# Tuning a nanobody against a bacterial protein

The target is a carboxypeptidase regulatory-like domain-containing protein from the bacterial candidate phyla, possibly just one domain of it.

Target sequence: MTAKWARALAFCIAGLALASTATAEHEVFYRYVVLGYVKDVKGTPLRGVTVEVIREKTGFSYLAETDGEGFYVIVSRLGDESAGERLRVKAESQSTTIVARFDPQNHALERGTRLDFLGKKAVERPTWFASTLKRFLAR

Starting nanobody: QVQLVESGGGLVQPGGRLRLSCAASGFDFSLADMQWYRQSPGTERELVAAIDSLIGQTDYGDSVKGRFTISRDNAKTTVYLEMNSLKPEDTATYYCSAQLGRTQYWGRGTQVTVSS

Computed backbone of the complex, before any changes:
């Protein structure tokens, strides 16, 4: 499952793309998803935390708030040319930099990573991205 | 020093069950994602099951889904693999692995043999 969210998002944008046909077909590969959990040092979920993804190249930022489990999903706008681009991710007083790693020639699979915050530590778990997204979308 | 010690392997008939344990020491277990791998002679080592350290999310190899269950006990610094409905194809050396940041640690392995 390449993620119901990716298809649902593309479908919603495709519904508008009757006025701009070029946008609908390329929507899946014009984004990079950052998702994960924000918890304190004891493992308690932190609800209502603003998480921000900032493209270092442009300064544009994308925001989401954590839910009751401390979970967040941020959809940032990165196309094929953005493979390897640096992203700064902030949660509360923490900041870390990640690299948007994906195969720019694969236009079928959702692009993204999992980034978790535990107390003052940020931990990237790229191999958990697809399964975490799948579990979220299957709710 | 980091130690991962597997136990619980052995000989079992097809359709049987086993429970593997992996006792961990020498690192902060609560920060480690834990995995079970297996390898048969002449094959590459393959992922069997994984459990993350943060939320306990699990993932399984396709050939073991629905039959095997990974779990962890942070208080005992131990990861488990419950293996049900065992098949001859499950015969392998099973290895415990801990992922801590970029570093992956391995146990010595325990043999599981499923034969009639």
């Amino acid at each position: 499952m390449t993620a119901k969210w990716a298809r649902a998002l593309a479908f919603c944008i495709a519904g508008l793309a009757l006025a701009s046909t070029a946008t609908a077909e390329h929507e899946v590969f014009y984004r990079y998803v950052v998702l994960g959990y924000v918890k304190d040092v004891k493992g308690t979920p932190l609800r209502g935390v603003t998480v921000e993804v900032i493209r270092e190249k442009t300064g544009f930022s994308y925001l989401a708030e954590t839910d009751g489990e401390g979970f967040y999903v941020i959809v940032s706008r990165l196309g094929d040319e953005s493979a390897g681009e640096r992203l700064r991710v902030k949660a509360e007083s923490q900041s870390t930099t990640i690299v948007a790693r994906f195969d720019p020639q694969n236009h079928a699979l959702e692009r993204g990573t999992r980034l978790d915050f535990l107390g003052k530590k940020a931990v990237e778990r790229p191999t958990w991205f697809a399964s975490t997204l799948k579990r979220f979308l299957a709710r | 020093q980091v130690q991962l010690v597997e136990s619980g392997g052995g000989l079992v008939q097809p359709g049987g069950r086993l429970r593997l344990s992996c006792a961990a020491s020498g690192f902060d277990f609560s920060l480690a994602d834990m995995q079970w791998y297996r390898q048969s002679p002449g094959t590459e080592r393959e992922l069997v099951a994984a459990i993350d350290s943060l939320i306990g999310q699990t993932d399984y190899g396709d050939s073991v889904k629905g039959r095997f269950t990974i779990s962890r006990d942070n208080a005992k610094t131990t990861v488990y693999l419950e293996m049900n409905s065992l098949k001859p194809e499950d015969t392998a050396t099973y290895y415990c692995s801990a992922q801590l940041g970029r570093t992956q640690y391995w146990g010595r392995g325990t043999q599981v043999t499923v034969s009639s």

The target's site combines a helical stretch around W128, strands carrying Y37, R114, L118 and E124, and the loop arginines R101 and R125. Numbering runs sequentially along each chain, without an antibody scheme. All structures and outcomes here are computed predictions, and real binding may differ.

1. What does R102Y do to a binder whose CDR3 arginine has no stable contact with the target? The swap is predicted to be advantageous and becomes the running best. The tyrosine lies against target R101, E124 and P126 and hydrogen bonds to E124, while binder D33 gains contact with target W128. A neutral ring with a polar tip probably suits this patch of mixed charge.

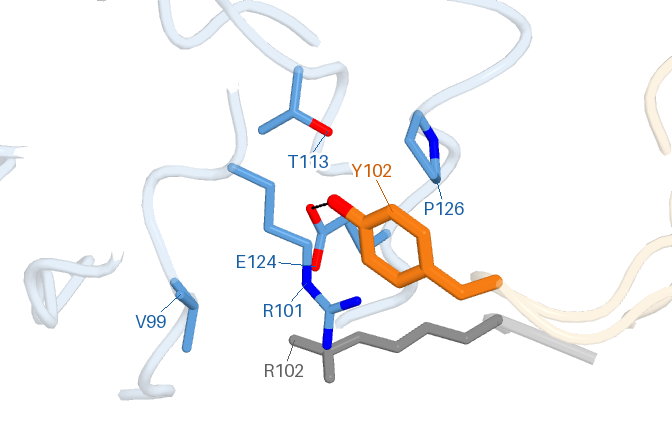
R102Y near target R101, E124 and P126, with the old binder overlaid on the new pose, the old side chain gray, the new one orange and target residues blue. The close-ups each come from a single predicted structure, whose polar contacts are dashed; the description keeps to bonds found in a majority of the models.

2. Binder L54, in CDR2, rests against target K39, D116 and L118, so how does L54S fare? It is predicted to be damaging. Serine hydrogen bonds to D116 and, through its backbone, to K39, but leaves L118. Those bonds apparently cannot replace leucine's nonpolar bulk.

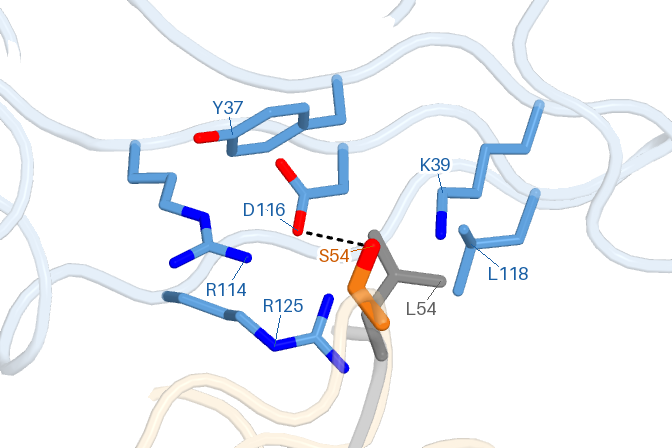
L54S beside target K39, D116 and L118.

3. What about D52M, where the binder's aspartate forms a salt bridge with target R114 and touches W128? The prediction is a damaging change. Methionine contacts target R114, R125 and W128, but the salt bridge goes and nearby contacts shift. R114 likely prefers an oppositely charged partner.

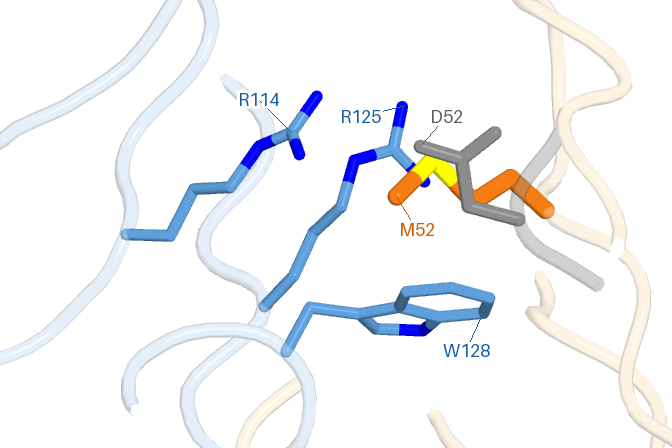
D52M among target R114, R125 and W128.

4. What follows from S53E+Y102A, given that binder S53 hydrogen bonds to target R125 and binder Y102 covers the patch around target E124? The pair is predicted to be severely damaging. No reliable bound arrangement emerges, so contacts cannot say which swap is responsible.

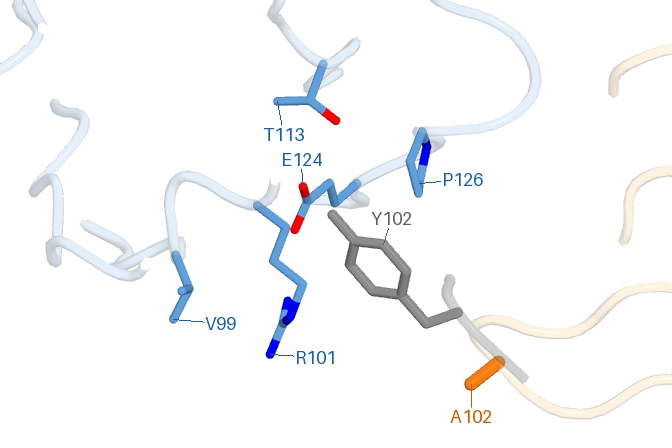
Y102A near target R101, E124 and P126.

5. Binder D33, in CDR1, forms a salt bridge with target R125 and a hydrogen bond to W128, while binder L54 meets target K39, D116 and L118. How does D33I+L54M compare? This step is expected to be very damaging. Both new side chains still touch their neighbors, and methionine also reaches target Y37, but D33's polar bonds vanish, as do binder Q57's hydrogen bonds. The missing charge is a plausible cause, though neither swap is isolated.

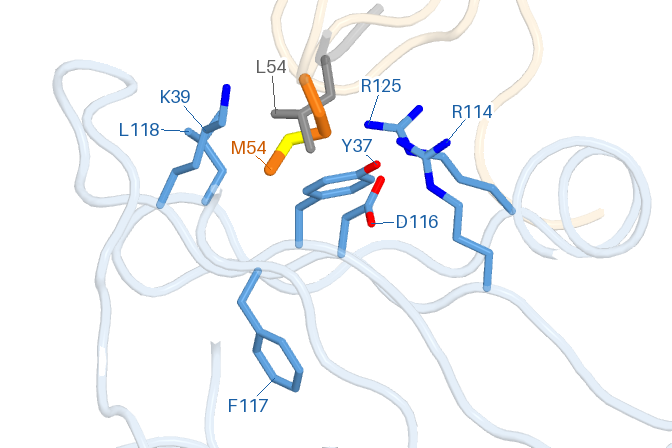
L54M among target Y37, K39, D116 and L118.

6. What if L54R+Y102F replaces both the leucine beside target K39 and the tyrosine bonded to target E124? Together they are predicted to be severely damaging, and the binder's placement becomes uncertain. Arginine may repel K39, and phenylalanine lacks tyrosine's hydroxyl, but both explanations are guesses.

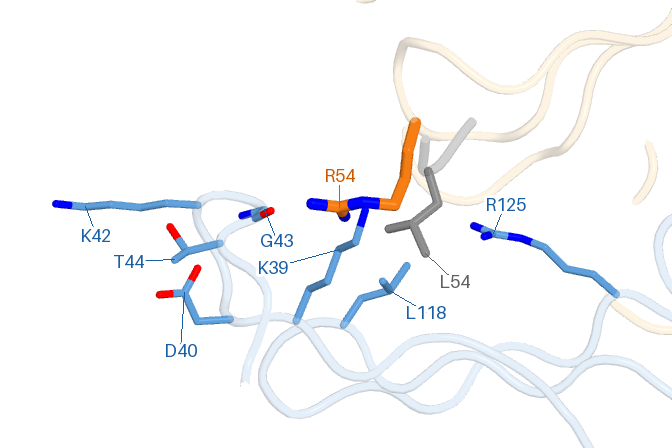
L54R with target K39, D40, K42 and L118.

7. How does the binder respond to D33F+Y102G, which changes its partners for target R125 and W128 and for the E124 patch? A strongly damaging effect is predicted. The complex has no dependable pose, and this step alone cannot separate the two swaps.

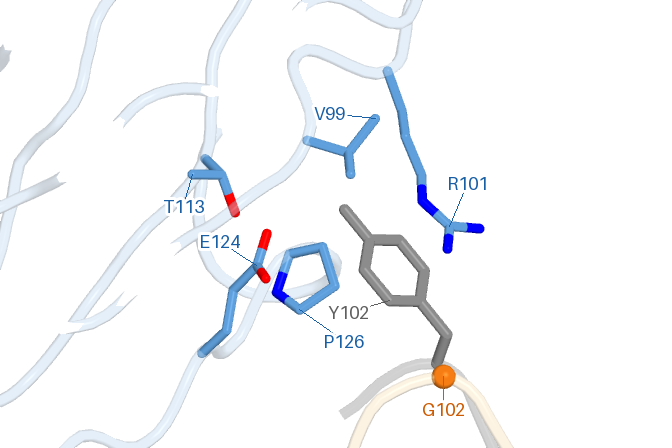
Y102G overlaid on the earlier design's pose, near target R101, E124 and P126.

8. Binder I55 leans on target Y37, so what does I55T change? It is predicted to be tolerated, leaving things about level, and the running best keeps isoleucine. Threonine still touches Y37, perhaps because it is similarly branched, although binder Q57 loses its hydrogen bonds to target R114 and T132.

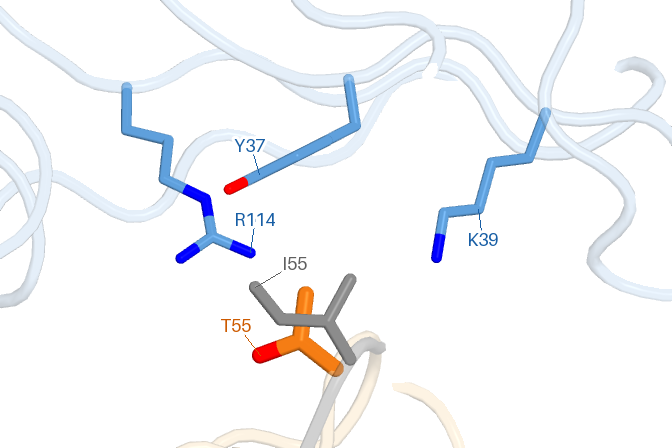
I55T beside target Y37, K39 and R114.

9. What comes of L54N+G101H, where the leucine meets target K39, D116 and L118 and the glycine only grazes target E124 and P126? The combination is predicted to be damaging. Asparagine hydrogen bonds to K39 and D116, while histidine touches target V123 and bonds to the backbone of E124. As in step 2, the L118 contact disappears, which may outweigh these additions, though histidine's own effect is unknown.

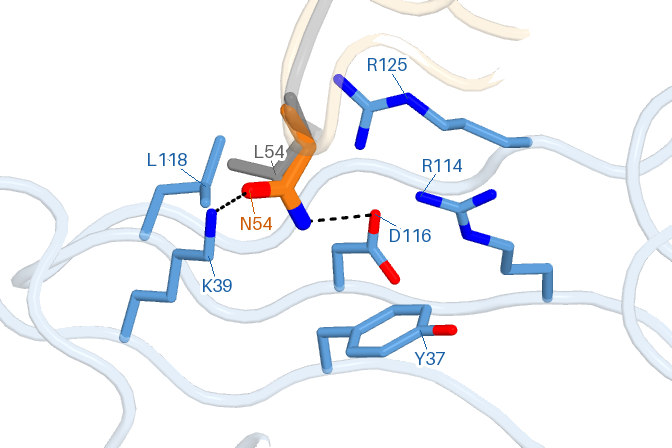
L54N near target K39, D116 and L118.

10. And D33F+Y102R, replacing the aspartate paired with target R125 and the tyrosine against target R101, E124 and P126? Its predicted effect is severely damaging, with no trustworthy pose. The starting design docks with arginine at 102 and differs only at 33, so suspicion falls on the phenylalanine.

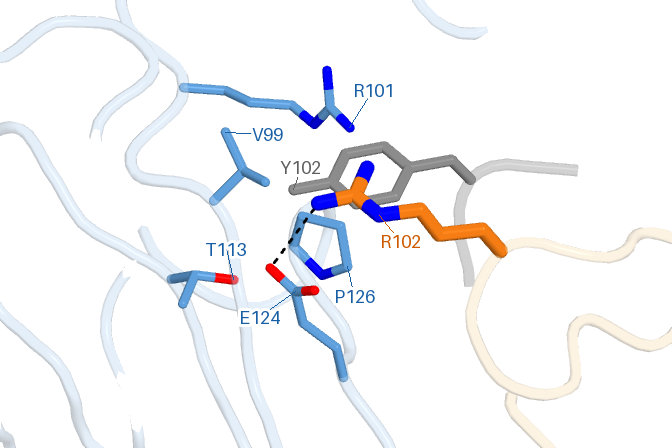
Y102R near target R101, E124 and P126.

11. What does D33F do alone, at the position facing target R125 and W128? It is predicted to be severely damaging by itself, and the binder cannot be placed with confidence. A bulky, uncharged ring probably cannot stand in for aspartate's salt bridge and hydrogen bond, which could also account for steps 7 and 10.

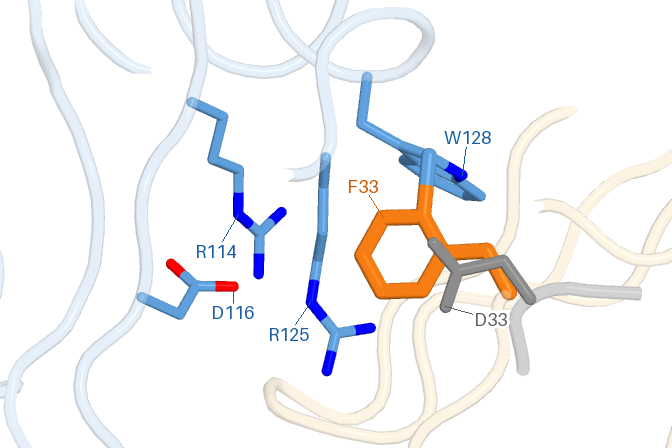
D33F with target R114, R125 and W128.

12. Binder Q57, in CDR2, hydrogen bonds to target R114, S131 and T132 and touches W128 and R135. Where does Q57M lead? This swap is predicted to be advantageous and joins Y102 in the running best. Methionine gives up those bonds and lies along target W128, S131, T132 and R135. A flexible, nonpolar chain may fit this helix face while costing less to strip of water.

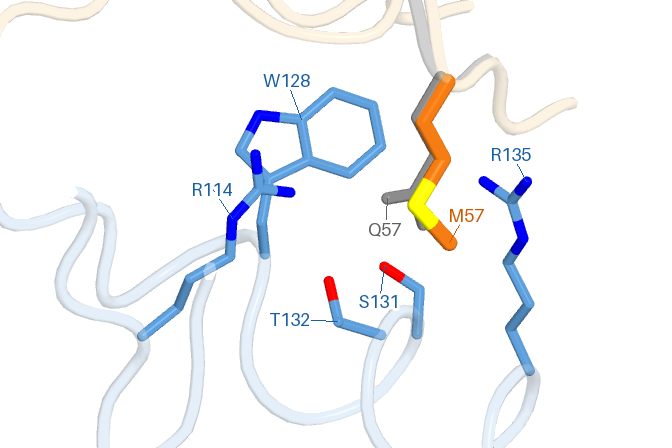
Q57M beside target W128, S131, T132 and R135.

13. What happens with S53A+I55L, when the serine hydrogen bonds to target R125 and the isoleucine touches target Y37? The pair is expected to be advantageous, and both swaps enter the running best. Alanine only brushes R125, but the backbone of binder L31 now bonds to that arginine. Leucine keeps the Y37 contact, and binder M57 leaves target T132. The loops may settle more comfortably, though neither swap can take sole credit.

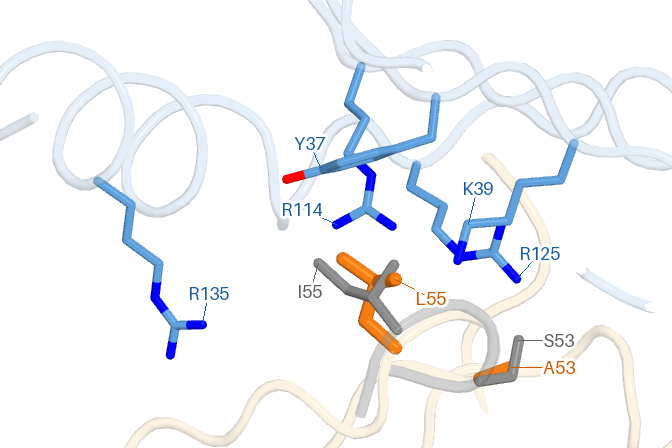
S53A+I55L near target Y37, K39 and R125.

14. How does L55I+Y102R play out, restoring the original residues opposite target Y37 and the E124 patch? The reversal is predicted to be damaging. Isoleucine still meets Y37, and arginine forms a salt bridge with E124 but sits close to the target's positive R101. Repulsion there would fit step 1, though position 55 may contribute.

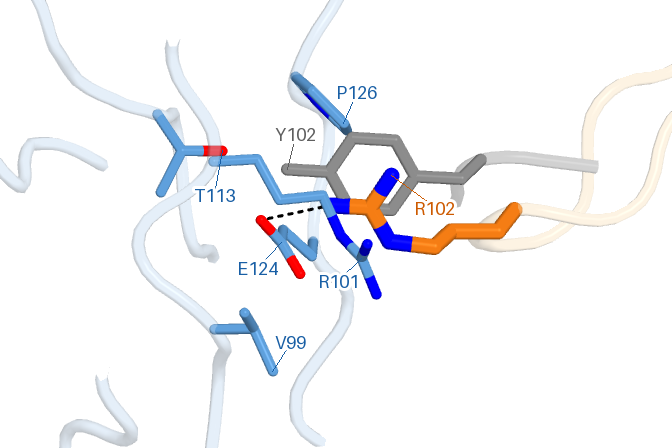
Y102R beside target R101, E124 and P126.

15. What about D33N, which puts an amide in place of the acid bonded to target R125 and W128? The prediction is strongly damaging. Asparagine hydrogen bonds to R125 and touches W128, but lacks the salt bridge and the hydrogen bond to W128. Since the shape hardly changes, the negative charge is probably what matters, consistent with every other replacement here.

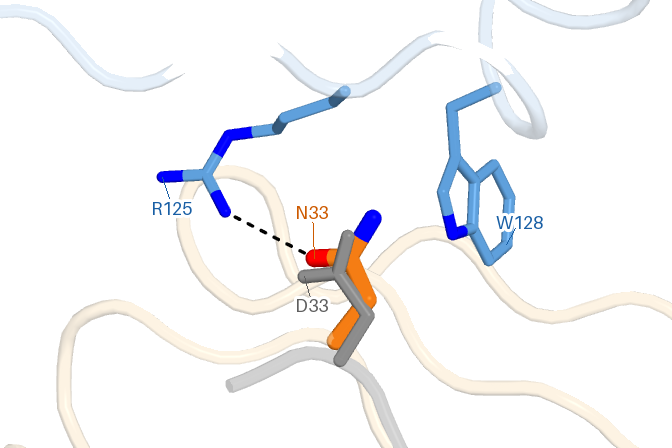
D33N beside target R125 and W128.

16. Binder A53 skims target R125, and binder Y102 covers target R101, E124 and P126. What does A53G+Y102Q bring? It is predicted to be very damaging. Glycine remains in faint contact with R125, while glutamine scarcely reaches R101 and E124. Losing the ring's broad surface is a likely cause, and glycine may also loosen CDR2.

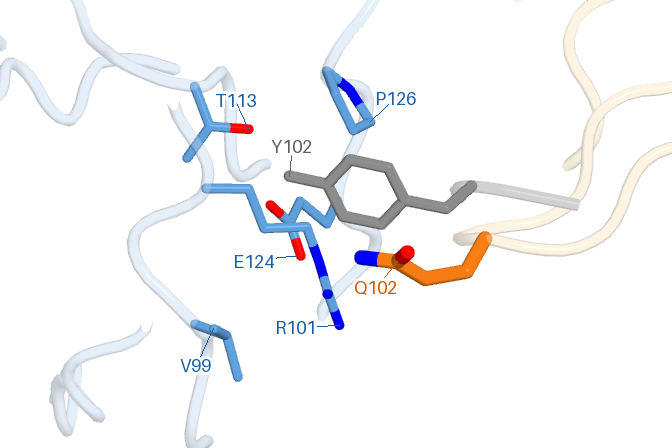
Y102Q near target R101, E124 and P126.

The best design overall comes from step 13 and carries S53A+I55L+Q57M+R102Y. It is predicted to be far better than the start, with a confidently modelled interface.

Final sequence: QVQLVESGGGLVQPGGRLRLSCAASGFDFSLADMQWYRQSPGTERELVAAIDALLGMTDYGDSVKGRFTISRDNAKTTVYLEMNSLKPEDTATYYCSAQLGYTQYWGRGTQVTVSS

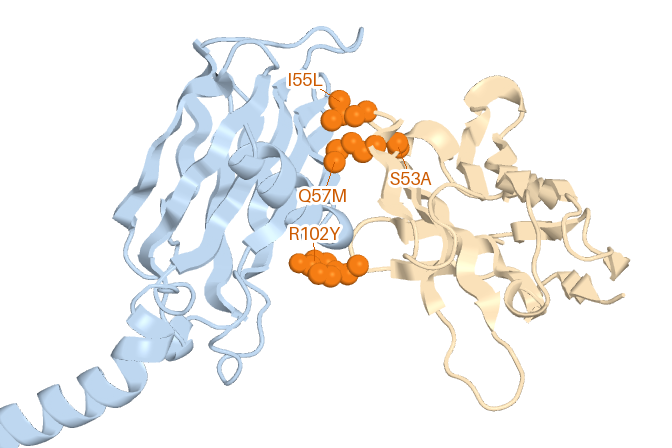
The final complex, with the target pale blue, the binder pale orange and side chains that differ from the start as orange spheres.

For this target, the predictions favor a binder with aspartates at 33 and 52, paired with target R125 and R114. Together with binder A50, M57 and D59, they also surround target W128. Around that center, the favored choices are leucine at 54 to reach target L118, methionine at 57 along the helix, and tyrosine at 102 across target R101, E124 and P126. Position 55, against target Y37, is more forgiving, and does best as leucine alongside alanine at 53.

The predictions argue against removing either charge at 33 or 52, above all at 33, and against small polar residues at 54. They also disfavor arginine at 102, and smaller side chains there fare poorly, though only tried alongside other swaps. Added hydrogen bonds are not expected to make up for a lost salt bridge or well-fitted nonpolar contact at this site.